A helical minibinder against a Zoogloea carrier domain-containing protein

The starting design is an 89-residue minibinder that lays its first and third helices against a carrier domain-containing protein from Zoogloea. Everything here comes from modelling, so the structures and the binding outcomes are both predictions rather than measurements.

Target sequence: MEALCAVLARAMEVTPELIGAETEFRKLGTWDSFAALALIYGIEERFGVLIGYGMLNTTVTVADLMALIESGRR

Starting binder: SSEEEEERRRRRLRRRAELLIKIARRWIRYIEEEYGGASERVDRRVEKYKRQIEEAEEKLGDFSPLVKIIRKLAKILIELLEILIELAQ

Folding the sequences together gives this model.
């Protein structure tokens, strides 16, 4: 969880303190196409899981995104 | 001041463009190492993207509009990602 929050904070260009498991990250003011691409890249770099926009769009919270990442590591 | 704010924005946008180029080159390397030679169509598209990335990098040095460069790079990355996802299936 902490690693994902750090990846997301870097992609969103915000401090990690703004991000927790219940955060609806697409509602943060800095979410844009750059943030989405940086997040997808950061997830692949940190967790070894490649996700596309379709899969990313199924998630609402950081916890949802973490569950998606964990399912892909199999 | 307004000039200081604009310069900070310009540096942020340049940093973004540089990151997108780094990602694009990583994903191209991924495609070539894992799937190189499997499809002439994919190989030709990758060579086209390499040329477009080089052009974008040159434009970073030419004081070209950073927003336009970022938009083009983002489109290239979306297409590269679609190729990677399709090939992984």
């Amino acid at each position: 969880m902490e690693a994902l929050c750090a990846v997301l904070a870097r992609a969103m260009e915000v401090t990690p303190e703004l991000i927790g498991a219940e955060t609806e990250f697409r509602k943060l003011g800095t979410w844009d196409s750059f943030a989405a691409l940086a997040l997808i890249y950061g997830i692949e770099e940190r967790f070894g899981v490649l996700i596309g926009y379709g899969m990313l769009n199924t998630t609402v919270t950081v916890a949802d995104l973490m569950a998606l990442i964990e399912s892909g590591r199999r | 001041s307004s000039e200081e704010e604009e310069e900070r924005r310009r540096r942020r946008l340049r940093r973004r463009a540089e990151l997108l180029i780094k990602i694009a080159r990583r994903w191209i390397r991924y495609i070539e190492e894992e799937y190189g030679g499997a499809s002439e169509r994919v190989d030709r598209r990758v060579e086209k993207y390499k040329r477009q990335i080089e052009e974008a990098e040159e434009k970073l040095g030419d004081f070209s509009p950073l927003v336009k460069i970022i938009r083009k790079l983002a489109k290239i990355l979306i297409e590269l990602l679609e190729i990677l996802i399709e090939l992984a299936q």

On the binder's helix 1, Arg16 forms salt bridges with the target's Glu13 and Asp32, and joins Leu19 and Leu20 around target Phe34. Further along, Ile23, Arg26 and Trp27 meet target Tyr41, with Arg26 also pairing with Glu44 and Trp27 reaching Ile40. Helix 3 presents Leu77, Ile78, Leu81, Leu84 and Ile85 to the target's Leu37, Ile40, Leu50 and Tyr53. Each candidate is built on the best design so far, which I'll call the reference, and compared with it.

The first candidate carries L84M, which I'd call neutral for predicted binding. Leu84 rests against Leu50 in a target loop, and methionine does the same. Both are nonpolar and similar in bulk, so this contact seems indifferent to the exact shape. The reference keeps leucine.

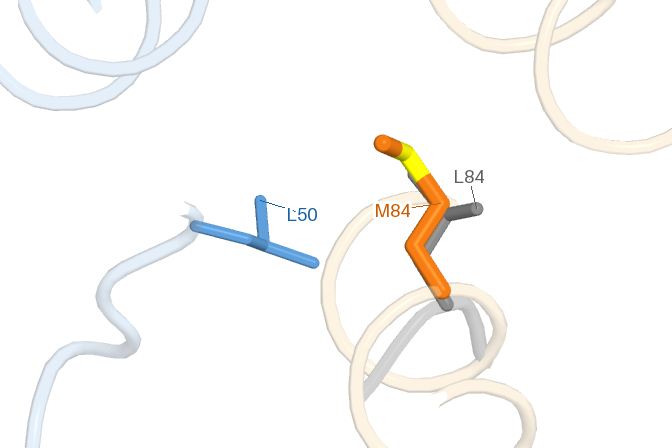
L84M beside target Leu50, with the old side chain in gray, the new one in orange and the target in blue. Here and below, any dashes link polar atoms that lie close in one sampled model; the discussion ignores those that don't recur across predictions.

Together, I78K and L84P make the binder far looser than the reference in the prediction. Ile78 normally lies against target Tyr53 and Leu84 against Leu50, but the model cannot place this candidate reliably. Lysine brings charge to a nonpolar contact, and proline interrupts the backbone hydrogen bonding of a helix. Either could be responsible, and neither is kept.

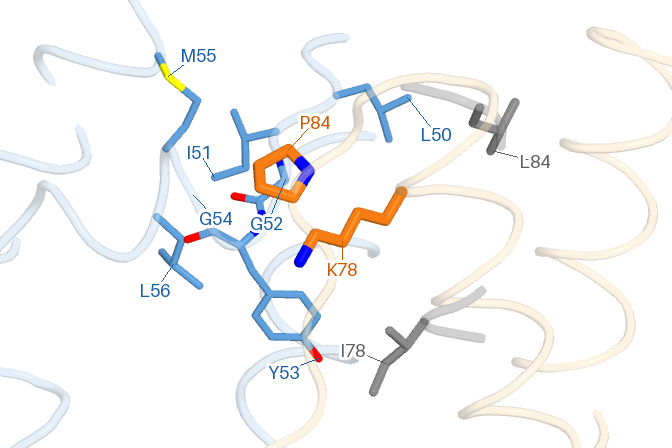
L84P and I78K laid onto the earlier design's pose, near target residues Leu50 through Leu56.

With L84A, the binder is predicted to rank below the reference. Alanine only grazes the target's Leu50, where leucine sits firmly against it. Since methionine is tolerated, I infer that position 84 needs enough nonpolar length to span the gap. Leucine stays.

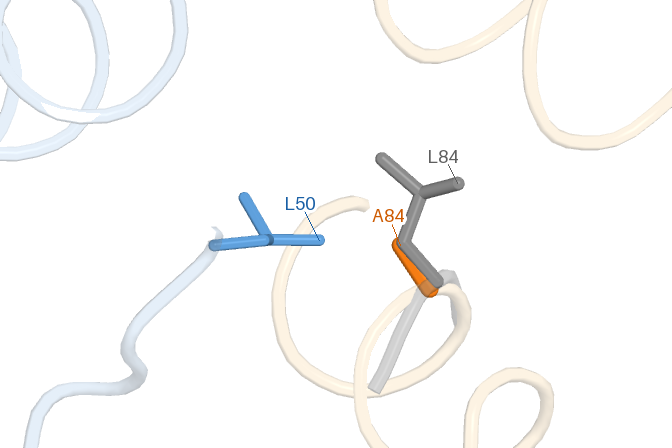
L84A with target Leu50.

Following A88M, the binder is expected to hold the target more tightly. Ala88, near the end of helix 3, has no lasting contact, whereas methionine just reaches target Leu50. Binder Leu20 also picks up Leu37 and Leu81 picks up Gly52, while Trp27 loses Tyr41. The methionine's own contact is light, so the gain may owe as much to a small reseating of the binder as to the added nonpolar surface. This becomes the reference.

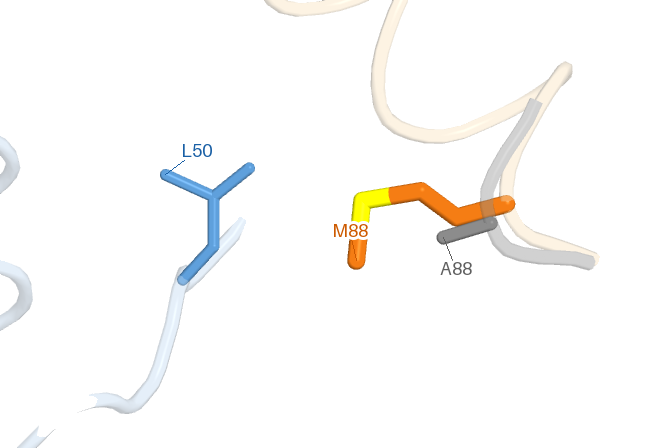
A88M with target Leu50.

Against the target, L77A makes for an essentially unchanged binder in the model. Even alanine still meets target Leu37. Around it, binder Lys22 and Trp27 gain Tyr41 and Ile23 gains Leu37, while Leu20 loses Leu37 and Leu81 loses Gly52. The helix apparently runs close enough here for a small side chain to serve, perhaps with help from those shifts. The reference retains Leu77.

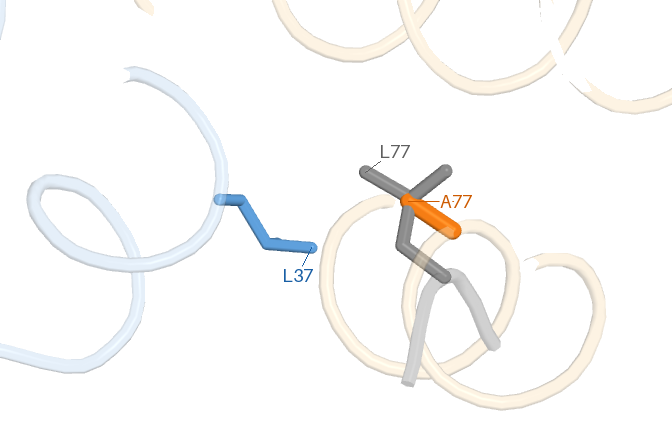
L77A with target Leu37.

Here is the call for L81E: predicted binding is sharply down. Binder Leu81 nestles among the target's Ile40, Leu50, Gly52 and Tyr53, and with glutamate there the model finds no convincing way to dock the binder. Burying a carboxylate means stripping away its water, and this largely nonpolar site probably offers little in return. The swap is dropped.

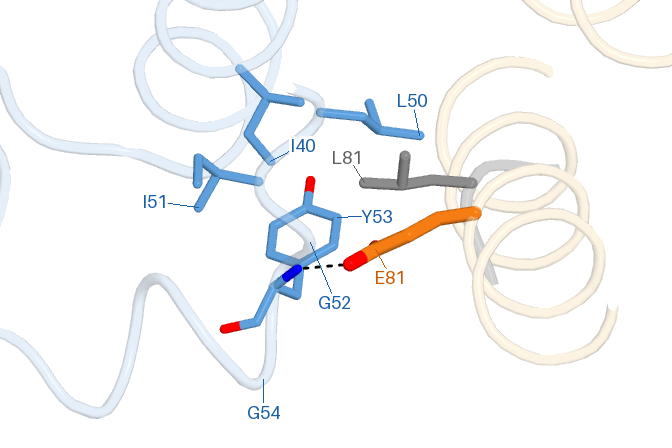
L81E with target Ile40, Leu50, Gly52, Tyr53 and their neighbours.

I'd call L19D a heavy loser for predicted binding. Leu19 covers part of target Phe34, and aspartate gives that up for a salt bridge with target Arg10. The binder's Arg15 gains a bridge to Glu13 but also comes close to the like charge of Arg10. Trp27 regains Tyr41, while Leu81 and Ile85 both leave Gly52. The new ion pairs seem a poor exchange for nonpolar cover over an aromatic ring, and Leu19 stays.

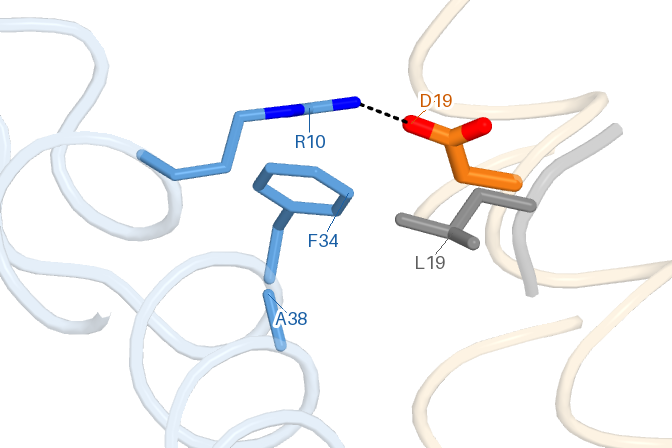
L19D with target Arg10, Phe34 and Ala38.

The pair L19R and L77F likely makes a much looser binder than the reference, going by the model. Arg19 only brushes the target's Phe34 and Ala38, while Phe77 keeps Leu37 and adds Tyr41. Three other contacts go: binder Leu20 with Leu37, Trp27 with Ile40, and Ile85 with Gly52. Charge at 19 would fit the aspartate result, but the larger ring at 77 could also be pushing the surfaces apart. I can't separate the two, and both are left behind.

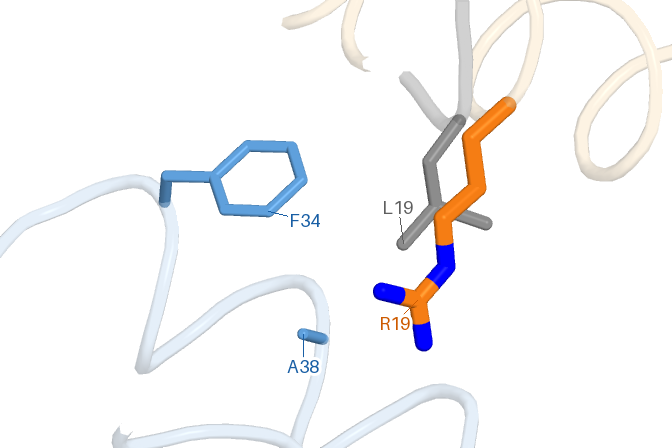
L19R with target Phe34 and Ala38.

With L81G, the binder falls far below the reference in predicted binding. The side chain that touches target Ile40, Leu50, Gly52 and Tyr53 is gone, and the model no longer settles on a dependable arrangement. Glycine also tends to destabilize helices. Taken with the glutamate result, this suggests that the site needs filling with something nonpolar, so Leu81 remains.

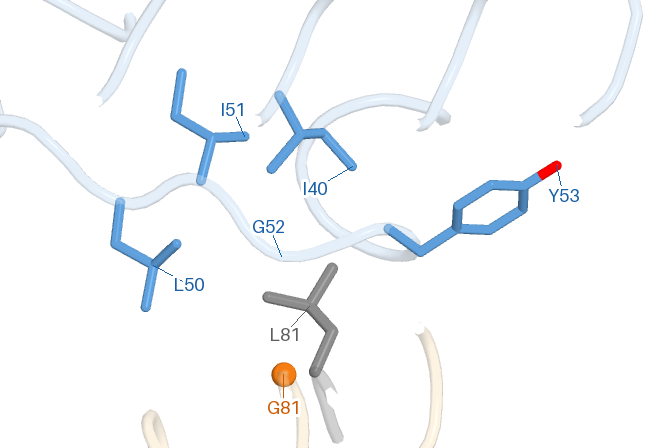
L81G with target Ile40, Leu50, Gly52, Tyr53 and neighbouring Ile51.

Following L77E, the binder is expected to bind less tightly. Glutamate still lies against target Leu37, but binder Ile78 loses that residue and Leu81 loses Gly52. Trp27 moves from Ile40 to Tyr41 and Glu44, and Met88 settles onto Leu50. Because alanine is acceptable at 77, the cost probably comes from putting a charge beside Leu37 rather than from removing leucine. The reference is unchanged.

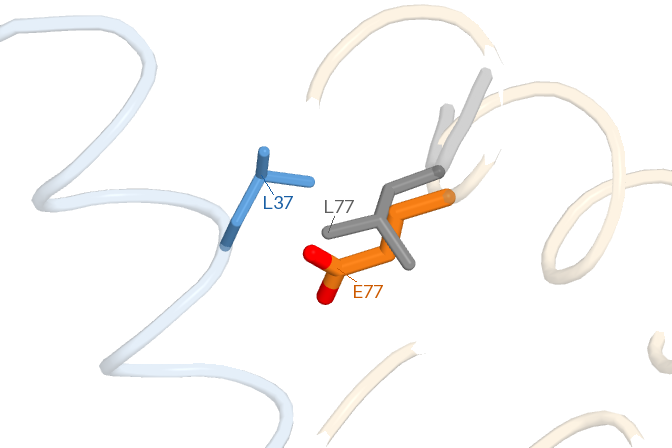
L77E with target Leu37.

Against the target, R16E makes for a far worse binder in the prediction. Arg16 bridges the target's Glu13 and Asp32 and leans on Phe34, whereas the glutamate candidate cannot be positioned with any certainty. The natural reading is repulsion, with a third carboxylate brought up to two others. Arginine is kept.

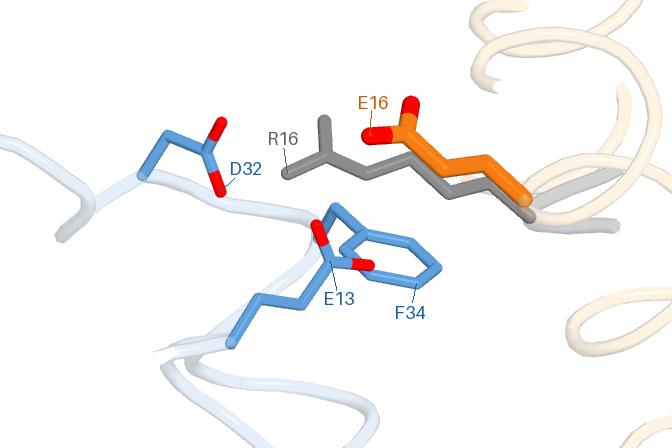
R16E with target Glu13, Asp32 and Phe34.

Here is the call for L19F with A74I: predicted binding is up. Where Leu19 meets only target Phe34, phenylalanine spreads across Phe34, Ala38 and Tyr41. On helix 3, isoleucine turns the faint contact of Ala74 with Ser33 and Leu37 into proper packing. Binder Met88 also closes on Leu50, though Leu20 loses Leu37. Both swaps add nonpolar surface along the same target helix, which plausibly explains the gain, but neither can be credited alone. Both enter the reference.

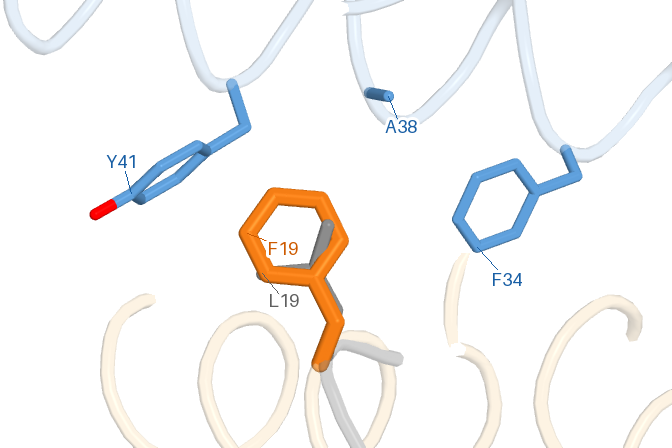
L19F with target Phe34, Ala38 and Tyr41.

I'd call R26H a winner for predicted binding. Arg26 lies on target Tyr41 and forms a salt bridge with Glu44. Histidine keeps Tyr41, sits against Glu44 and hydrogen bonds to it, and the binder's neighbouring Trp27 gains its own hydrogen bond to Glu44. A compact ring may fit this polar edge better than a long, flexible arginine, leaving the carboxylate accessible to both side chains. His26 is carried forward.

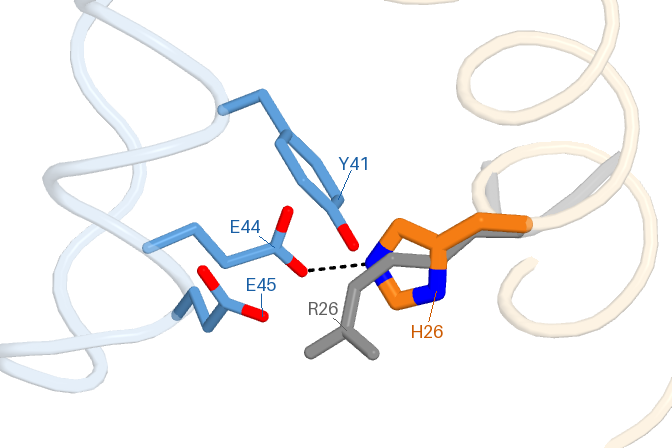
R26H with target Tyr41, Glu44 and Glu45.

In the model, K22T and W27R together make the binder much looser than the reference. Thr22 loses the marginal contact that lysine has with target Tyr41. Arg27 forms a salt bridge with Glu44, but gives up the tryptophan's hydrogen bond and its packing against Leu37, Ile40 and Leu50. Binder His26 no longer nestles against Glu44, and Leu81 loses Leu50 and Gly52. I suspect the missing indole, given how much it covers, although the pair doesn't isolate it. Neither swap is retained.

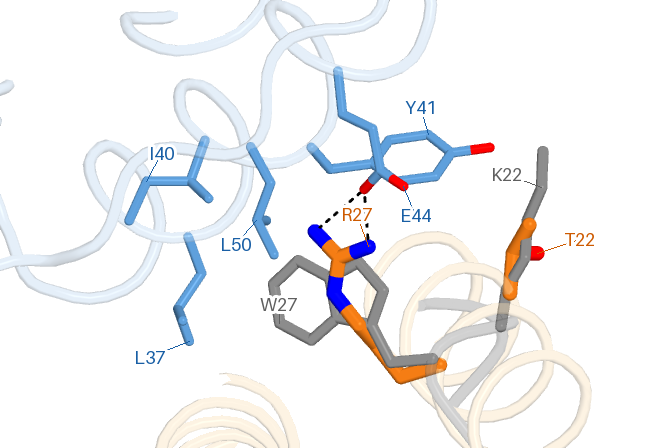
W27R and K22T with target Leu37, Ile40, Tyr41, Glu44 and Leu50.

With I85G, the binder is predicted to sit below the reference. Ile85 rests on target Leu50, and glycine makes no persistent contact. The change reaches helix 1 too: Trp27 loses Ile40 and exchanges its hydrogen bond to Glu44 for simple contact, while His26 loses its packing there. Less cover for Leu50 and a more flexible helix could both contribute. Isoleucine stays.

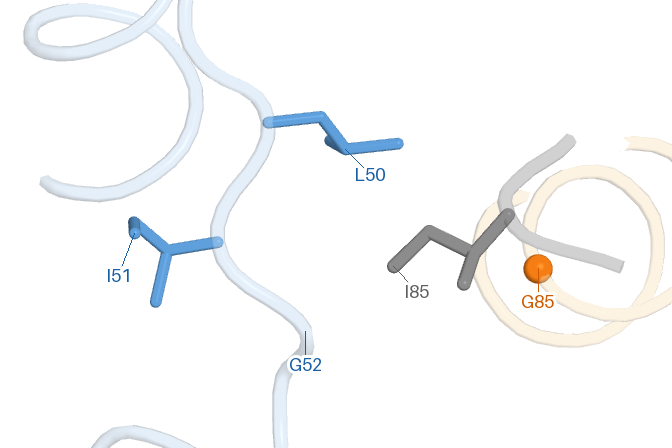
I85G with target Leu50, Ile51 and Gly52.

Following V67A, the binder is expected to bind about as tightly as the reference. Neither valine nor alanine at this helix 3 position has a stable contact with the target, so there is little at the interface to gain or lose. The reference keeps valine.

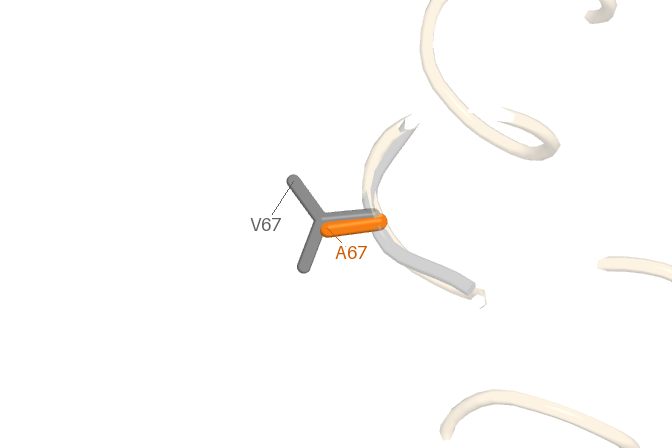
V67A, with no target residue close enough to be drawn.

Against the target, R16K makes for much the same binder in the prediction. Lysine keeps the contact with target Phe34 but lacks arginine's salt bridges to Glu13 and Asp32. Those particular bridges therefore look dispensable. Set beside the glutamate result, this suggests that a charge compatible with the acidic patch matters more than exact pairing. Arg16 stays.

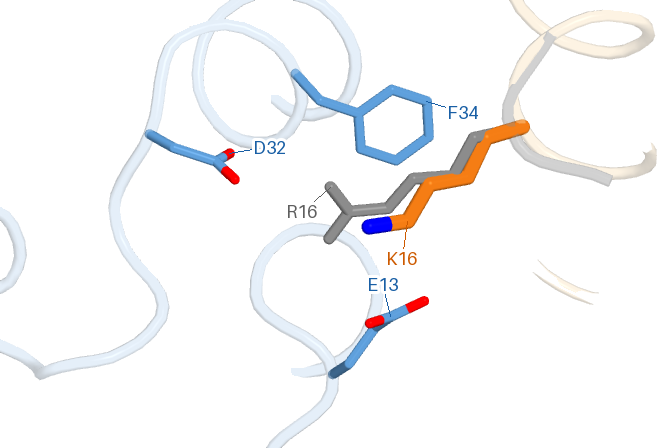
R16K with target Glu13, Asp32 and Phe34.

The best design overall carries L19F, R26H, A74I and A88M. Its predicted binding is far better than that of the starting design, and the model is confident about its interface.

Final binder: SSEEEEERRRRRLRRRAEFLIKIARHWIRYIEEEYGGASERVDRRVEKYKRQIEEAEEKLGDFSPLVKIIRKLIKILIELLEILIELMQ

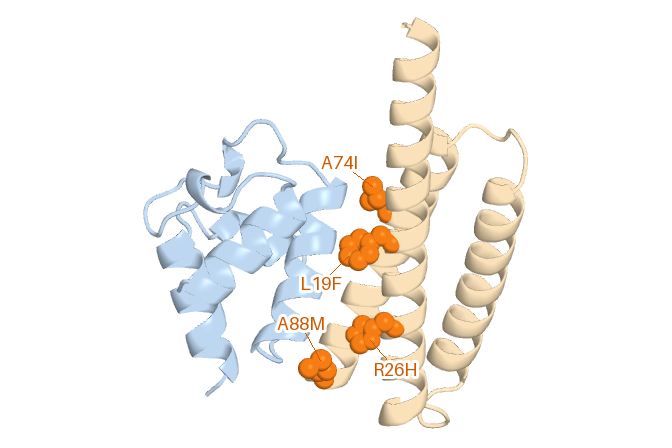
The whole final complex, with the target in pale blue, the binder in pale orange and the side chains that differ from the start as orange spheres.

For this target, the predictions favor a broad nonpolar face with suitable polar residues at its edges. On the binder's helix 3, position 81 needs a substantial hydrophobic side chain among target Ile40, Leu50, Gly52 and Tyr53, with Ile78 also meeting Tyr53. Target Leu50 is best surrounded by leucine or methionine at 84, isoleucine at 85 and methionine at 88. Position 77 accepts leucine or alanine against Leu37. Isoleucine at 74 and phenylalanine at 19 are favored as a pair, covering the target helix from Ser33 to Tyr41 along with binder Leu20 and Ile23. Trp27 looks worth keeping for its reach across Leu37, Ile40 and Leu50, and it shares target Glu44 with His26, which is preferred over arginine. Position 16 takes arginine or lysine beside the target's Glu13 and Asp32.

The predictions argue against acidic residues at binder positions 16, 19, 77 and 81, and against cutting back the side chains at 81, 84 and 85. Proline at 84, lysine at 78 and arginine at 19 or 27 are also suspect, though each appears only alongside another swap. In both candidates that trade nonpolar packing for a new salt bridge, predicted binding falls a long way, so the safer course is to keep the hydrophobic patch covered.